# Designing a minibinder against a phage gp6-like head-tail connector protein

A tyrosine near the C-terminus stands out on this target, a phage gp6-like head-tail connector protein from Paracoccaceae. It sits in a largely hydrophobic site formed by helices and a short tail, facing a helical, 94-residue minibinder.

Target sequence: MISLDEAKLHLRITEDDLNAEIVQMIAAATDHLASIGITSSCDPVPPAVKRAALLLVDHFFQWSGRMGDDTAPPFPPVINRLIAPYREIAL

Starting binder: SNSSKISEKDIYLFFAVFAVLMDSVMNGDSPEEIKKKADKIIDQIKNKKLKKALKKTRKDVLKEYASDMSKEYILQLISGLFWIGLEKIAKANN

Co-folded model of the target and the binder:
Amino acid sequence: MISLDEAKLHLRITEDDLNAEIVQMIAAATDHLASIGITSSCDPVPPAVKRAALLLVDHFFQWSGRMGDDTAPPFPPVINRLIAPYREIAL
Amino acid sequence: SNSSKISEKDIYLFFAVFAVLMDSVMNGDSPEEIKKKADKIIDQIKNKKLKKALKKTRKDVLKEYASDMSKEYILQLISGLFWIGLEKIAKANN
Repeated sequence: MISLDEAKLHLRITEDDLNAEIVQMIAAATDHLASIGITSSCDPVPPAVKRAALLLVDHFFQWSGRMGDDTAPPFPPVINRLIAPYREIAL
Repeated sequence: SNSSKISEKDIYLFFAVFAVLMDSVMNGDSPEEIKKKADKIIDQIKNKKLKKALKKTRKDVLKEYASDMSKEYILQLISGLFWIGLEKIAKANN
């Protein structure tokens, strides 16, 4: 789990105006990780899980209000072309 | 198929690979340093298909990192590959 201060540092935000929104994004990141079987029941939270949560918060913050309620991140055409082959990989 | 489910340890290694990629890009590490750090983690992964996919991920990220792409675009690439990887792991494990 990441703290509000860690998320703000990662996002380079010093203002307090967005604290409630960032807390909501932390909760959403936590829920997403839980949905794939990664809960915060581990103590301490592994560093890699903390970094995964930061990546998710960064995504939610960057696209908040721009692209609607899509749960998948929208990608620029260049990025979409680069990631497309990965969509066909079966693990 | 004969692919075993992706273990919890392999999922944590998957996260660690992406943490290394993100941190190293932010820190301005050389492509060779990034490759060494990422491959050290990827080589620990037991699931062969996941390992192969992550080697491709590292290669593709480093190719874009070595070009004149902005840091923002590299992080978006890392984010996109992370999202797809999470979806594939979830599907593999039901």

All structures and binding effects here are model predictions, so experiments could show something different.

Initially, binder helix 1 lies against the target's Ile38, Val49 and Arg51, helix 3 runs past that tyrosine, Tyr86, and helix 4 covers the middle of the site. Mutations always refer to the binder. Each variant is built on, and compared with, the best design so far, which I call the reference.

## Helix 4 and the target's tail

I89Y/A90F is a predicted loss for binding. In the reference, the binder's Ile89 only grazes target Leu91, and its Ala90 only grazes target Ile36. Large aromatics might fill such gaps or overcrowd them, but the variant has no reliable docked structure to show what happens. Both mutations are dropped.

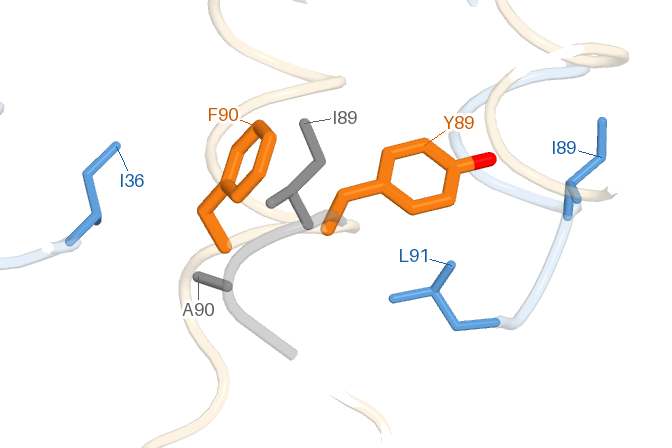
I89Y/A90F near target Ile36, Ile89 and Leu91, with old side chains in gray, new ones in orange and target residues in blue. Dashes in these pictures mark polar contacts in a single prediction; the discussion ignores those that don't recur across predictions.

The L50F/W83T variant is predicted to engage the target less strongly than the reference does. Binder Leu50 normally rests on target Leu91, while binder Trp83 spreads across target His32, Leu56, His59 and Phe60. Threonine cannot cover as much surface as an indole, which makes it a suspect. However, two residues change together and the placement is uncertain, so neither takes the blame alone. The reference stays.

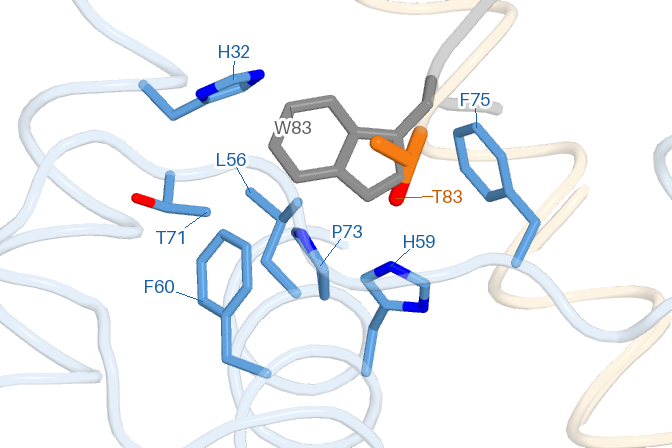
W83T among target His32, Leu56, His59 and Phe60.

In the G80Q/L86M variant, the binder's predicted hold on the target is much stronger. Binder Gly80 hardly reaches target Phe75 and Ile83, whereas glutamine packs against both. Binder Leu86 only brushes target His32 and Ile36, whereas the longer, flexible methionine settles against them and reaches Leu56 too.

Helix 1 also adds contacts with target Ile36 and Ile38, and binder Tyr73 meets target Ile79, although binder Gln76 leaves target Pro76. Both mutations plausibly fill empty space, and replacing glycine may steady the helix, but their shares cannot be separated. This becomes the reference.

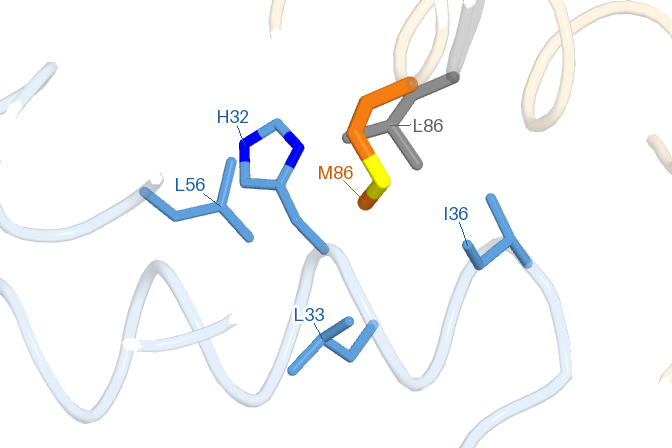
L86M beside target His32, Leu33, Ile36 and Leu56.

Against the reference, K49R/K88A likely loses on binding by a wide margin. Binder Lys88 hydrogen-bonds to the backbone of target Arg87 and Ile89, and lies along both residues and Leu91. Alanine keeps none of this and touches target Tyr86 instead. Binder position 49 trades target Leu91 for Ile89 and a hydrogen bond to the Glu88 backbone.

Binder Leu50 also loses target Leu91, and binder Lys56 loses target Tyr86. The pattern suggests that the tail shifts and the new contacts fail to compensate. Neither mutation is kept.

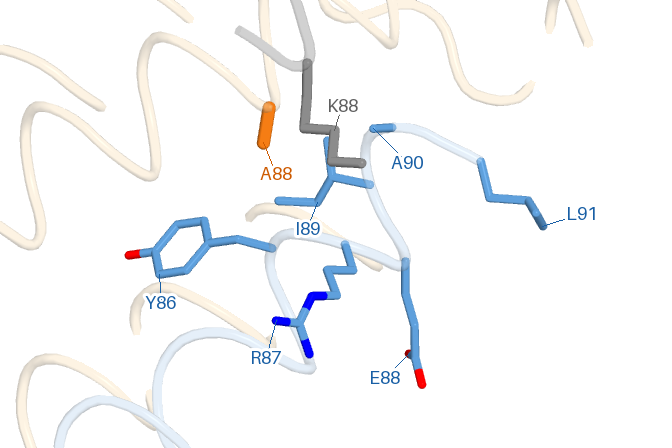
K88A beside the target's Tyr86 to Leu91 segment.

## Around target Ile79 and Tyr86

Y73D should come out ahead of the reference in predicted binding. Binder Tyr73 packs against target Val78 and Ile79, while aspartate merely skims Pro76 and Ile79. The compensation appears nearby: binder Met69 takes over target Val78, and binder Gln76 contacts target Ile79 and hydrogen-bonds to target Gln62. My inference is that removing the bulky ring lets its neighbors fit better. Y73D is carried forward.

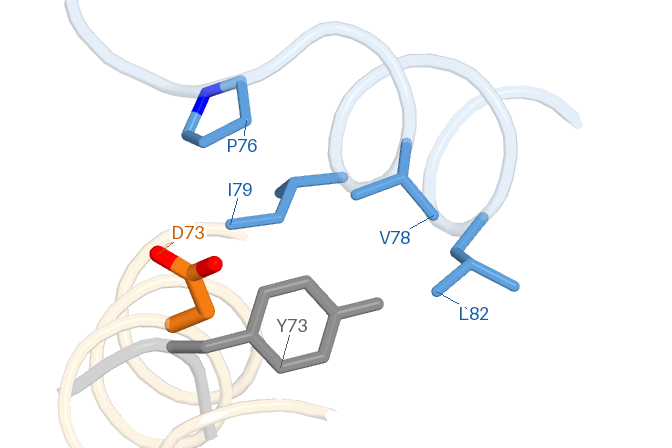
Y73D near target Pro76, Val78, Ile79 and Leu82.

When A53E/K88Y is applied, modelled binding weakens sharply. Binder Ala53 sits against target Ile89, so glutamate could put a charge beside a hydrophobic side chain. Tyrosine at binder position 88 lacks the flexible amine that suits the tail's backbone carbonyls. Either could hurt, but the model cannot place this variant with confidence, and it is discarded.

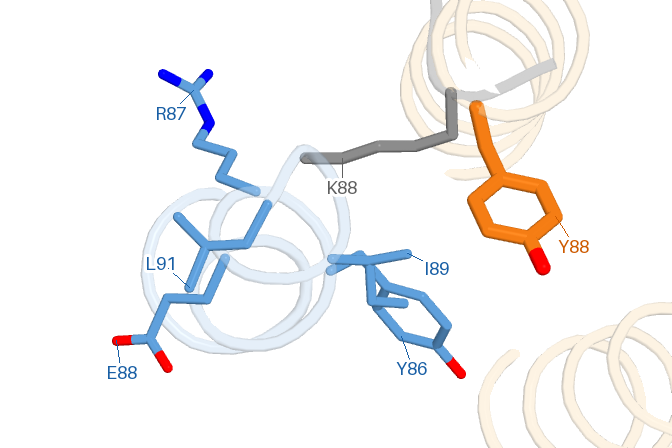
K88Y beside target Tyr86, Arg87, Glu88, Ile89 and Leu91.

T57V is predicted to be roughly binding-neutral. Binder Thr57 hydrogen-bonds to target Tyr86 through its backbone, so the bond survives the swap. Valine replaces the hydroxyl with a methyl and adds packing on the tyrosine, but binder Ala53 slips off target Ile89, which may offset that. The reference keeps threonine.

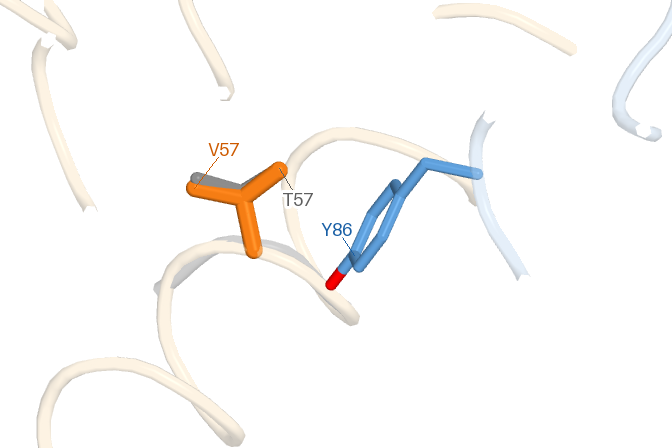
T57V next to target Tyr86.

## The target's Leu55 to Phe60 stretch

The S79L variant is expected to engage the target more strongly than the reference does. Binder Ser79 has no consistent contact, while leucine reaches target Leu55, Asp58 and His59. A helix-friendly hydrophobic side chain probably suits this spot because it extends the packing that binder Phe82 and Trp83 already provide. S79L joins the reference.

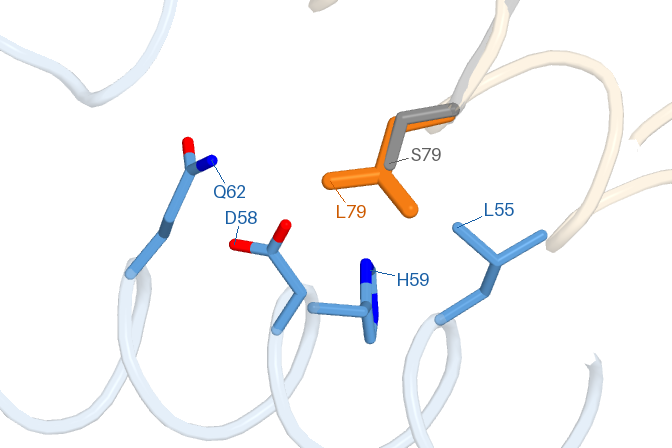
S79L facing target Leu55, Asp58, His59 and Gln62.

In the W83S variant, the binder's computed hold is far weaker. Serine keeps contact with target His59 and even hydrogen-bonds to it, but abandons His32, Leu56 and Phe60. Binder Gln76 also comes away from target Phe75. A small polar group apparently cannot replace the broad surface of the indole. This single mutation also strengthens the suspicion about W83T. Tryptophan stays.

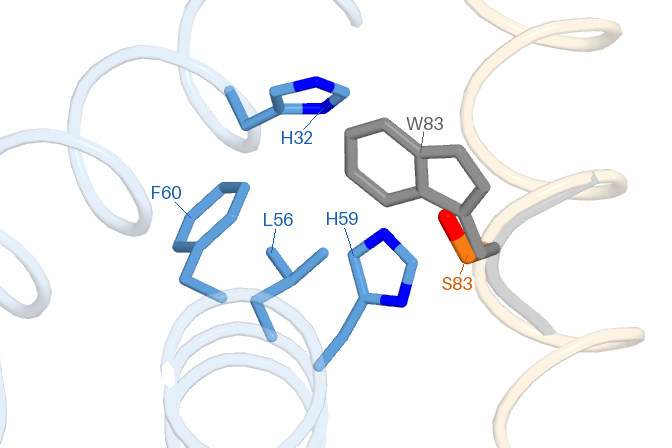
W83S among target His32, Leu56, His59 and Phe60.

## Helices 1 and 3, and the center of helix 4

Against the reference, A16N/T57V likely wins on binding. Binder Ala16 has no stable contact, and asparagine only brushes target Ala48. Val57 again keeps the backbone hydrogen bond to target Tyr86 and packs on that residue. Farther away, binder Met69 gains target Ile79, and binder Asn94 hydrogen-bonds to the backbone of target Ser35.

Since T57V alone made little difference, A16N or the combination may be responsible. But the reference has acquired S79L since then, and the slight touch by Asn16 explains little. Both mutations are carried forward.

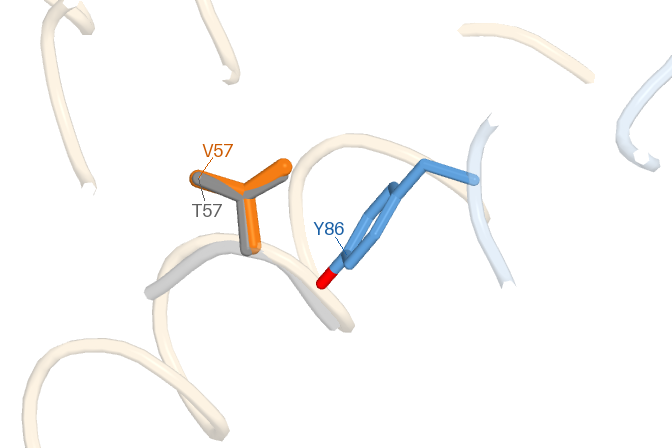
T57V, from the A16N/T57V variant, against target Tyr86.

Q80P should finish far behind the reference in predicted binding. Proline touches target Phe75 and Ile83 just as glutamine does, yet binder Met69 loses target Val78 and Ile79, and binder Gln76 loses its hydrogen bond to target Gln62. Proline has no backbone NH and tends to bend helices, so it probably displaces the preceding segment. Glutamine is retained.

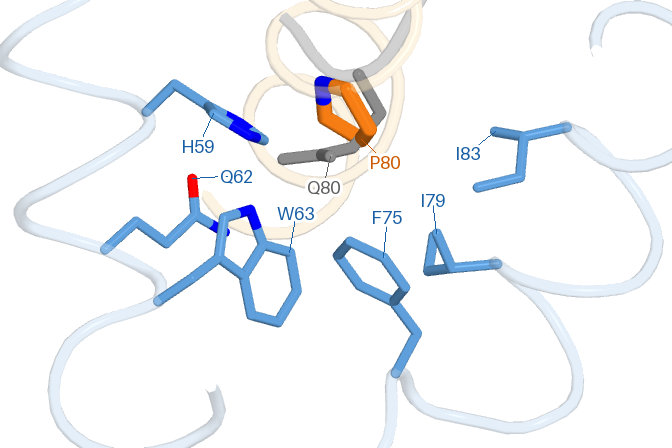
Q80P near target Phe75, Ile79 and Ile83.

With F82H, modelled binding weakens greatly. Binder Phe82 nestles against target Ala52, Leu55 and Leu56, and histidine keeps only Leu55. The binder's Glu8, Phe15 and Leu79 also lose target Ile38, Val49 and His59, respectively, despite new helix 4 contacts with target Ile79. A smaller, polar ring seems a poor match for this nonpolar patch, so phenylalanine stays.

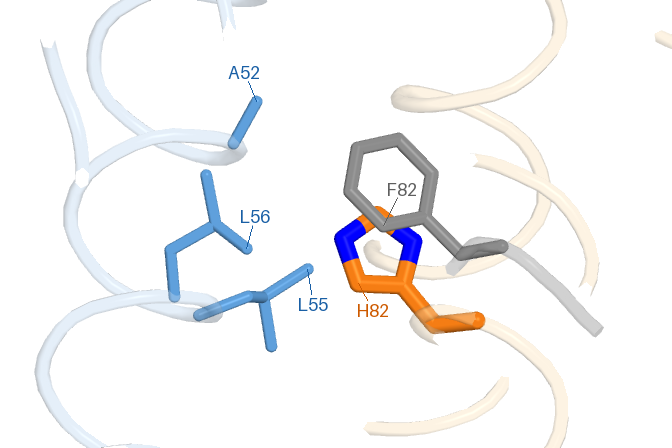
F82H against target Ala52, Leu55 and Leu56.

## The rim of the interface

K56E is about neutral for predicted binding. Like lysine, glutamate packs on target Tyr86 and hydrogen-bonds to it through the backbone. Neither interaction needs a particular charge, which may be why the reversal is tolerated. Binder Met69 loses target Ile79, and the mutation is not adopted.

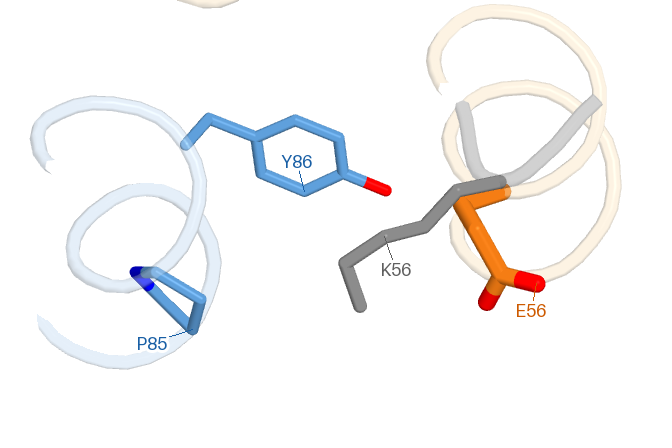
K56E beside target Pro85 and Tyr86.

The D73L variant is predicted to engage the target about as strongly as the reference does. Leucine turns the aspartate's glancing contact with target Pro76 and Ile79 into real packing, but binder Met69 gives up Ile79. Since leucine and aspartate fare alike, the earlier Y73D gain more likely reflects losing tyrosine than gaining a charge. Aspartate remains.

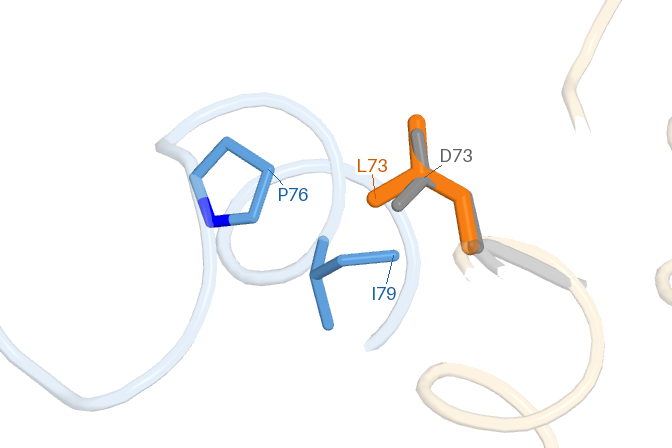
D73L next to target Pro76 and Ile79.

In the A19I variant, the binder's predicted hold is essentially unchanged. Isoleucine keeps the alanine's contact with target Arg51 and adds Ala48, while binder Phe15 loses target Val49. The extra bulk seems to redistribute helix 1 packing without improving it, so the reference keeps alanine.

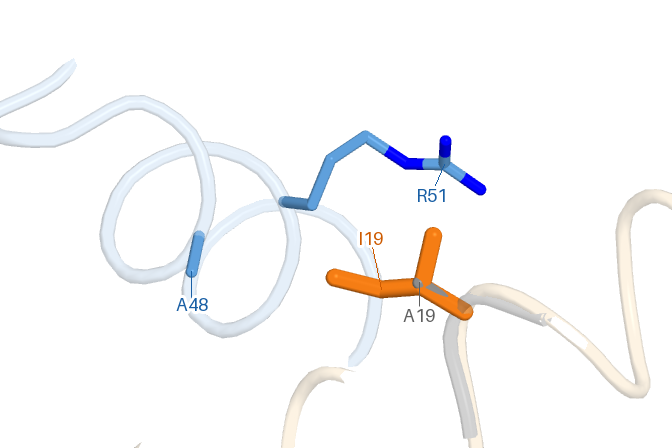
A19I beside target Ala48 and Arg51.

Against the reference, A53V likely ties on binding. Valine retains the alanine's contact with target Ile89 and also reaches Tyr86, while binder Met69 leaves target Ile79. A slightly larger nonpolar group appears to fit here without clear benefit, and it is not kept.

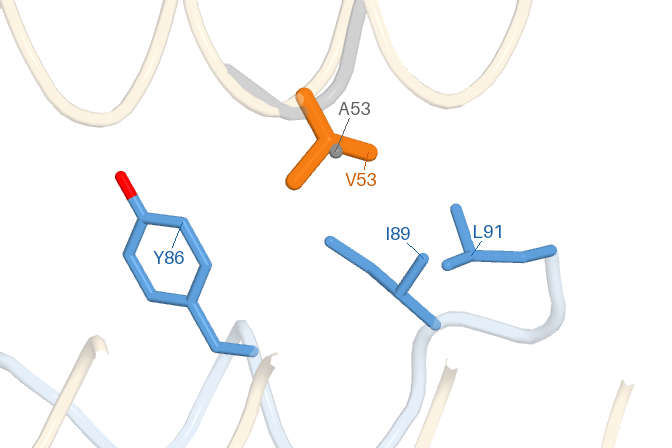
A53V near target Tyr86, Ile89 and Leu91.

## The complete interface

The best design overall carries A16N/T57V/Y73D/S79L/G80Q/L86M. It is predicted to bind far better than the starting design, and its interface is modelled with confidence.

Final binder: SNSSKISEKDIYLFFNVFAVLMDSVMNGDSPEEIKKKADKIIDQIKNKKLKKALKKVRKDVLKEYASDMSKEDILQLILQLFWIGMEKIAKANN

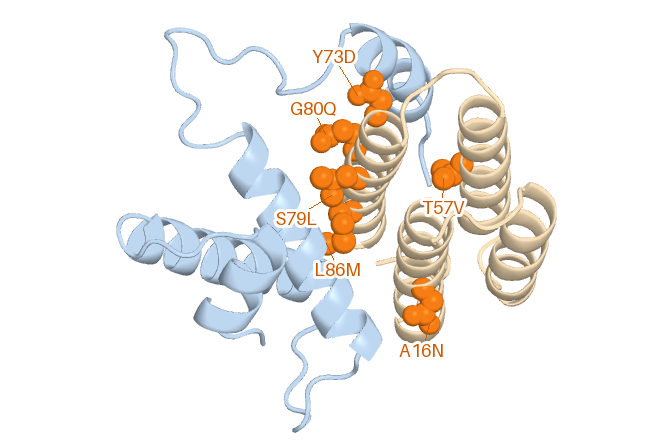
The final complex, with the target in pale blue, the binder in pale orange and side chains that differ from the start as orange spheres.

The predictions favor a well-filled helix 4 at the center of the site. The clearest preferences are for large hydrophobic aromatics: binder Phe82 against target Ala52, Leu55 and Leu56, and binder Trp83 against target His32, Leu56, His59 and Phe60. Leucine at binder position 79 extends that surface. Binder Gln80 and Met86, supported only as a pair, reach toward target Phe75 and Ile83 on one side and His32 and Ile36 on the other.

Around this core, the models favor keeping binder Lys88 on the tail's backbone, although it never changes alone. Helix 1 contributes Tyr12 and Phe15 packing and a salt bridge from Asp23 to target Arg51, none of which is mutated. Binder positions 19, 53, 56 and 57 tolerate the substitutions tried singly, and position 73 seems to prefer aspartate or leucine to tyrosine.

The computed results argue against proline at binder position 80, histidine at 82, small polar residues at 83, and aromatics at 89 and 90 together. They also suggest judging a mutation across the whole interface, because a new local contact often comes with a lost one elsewhere.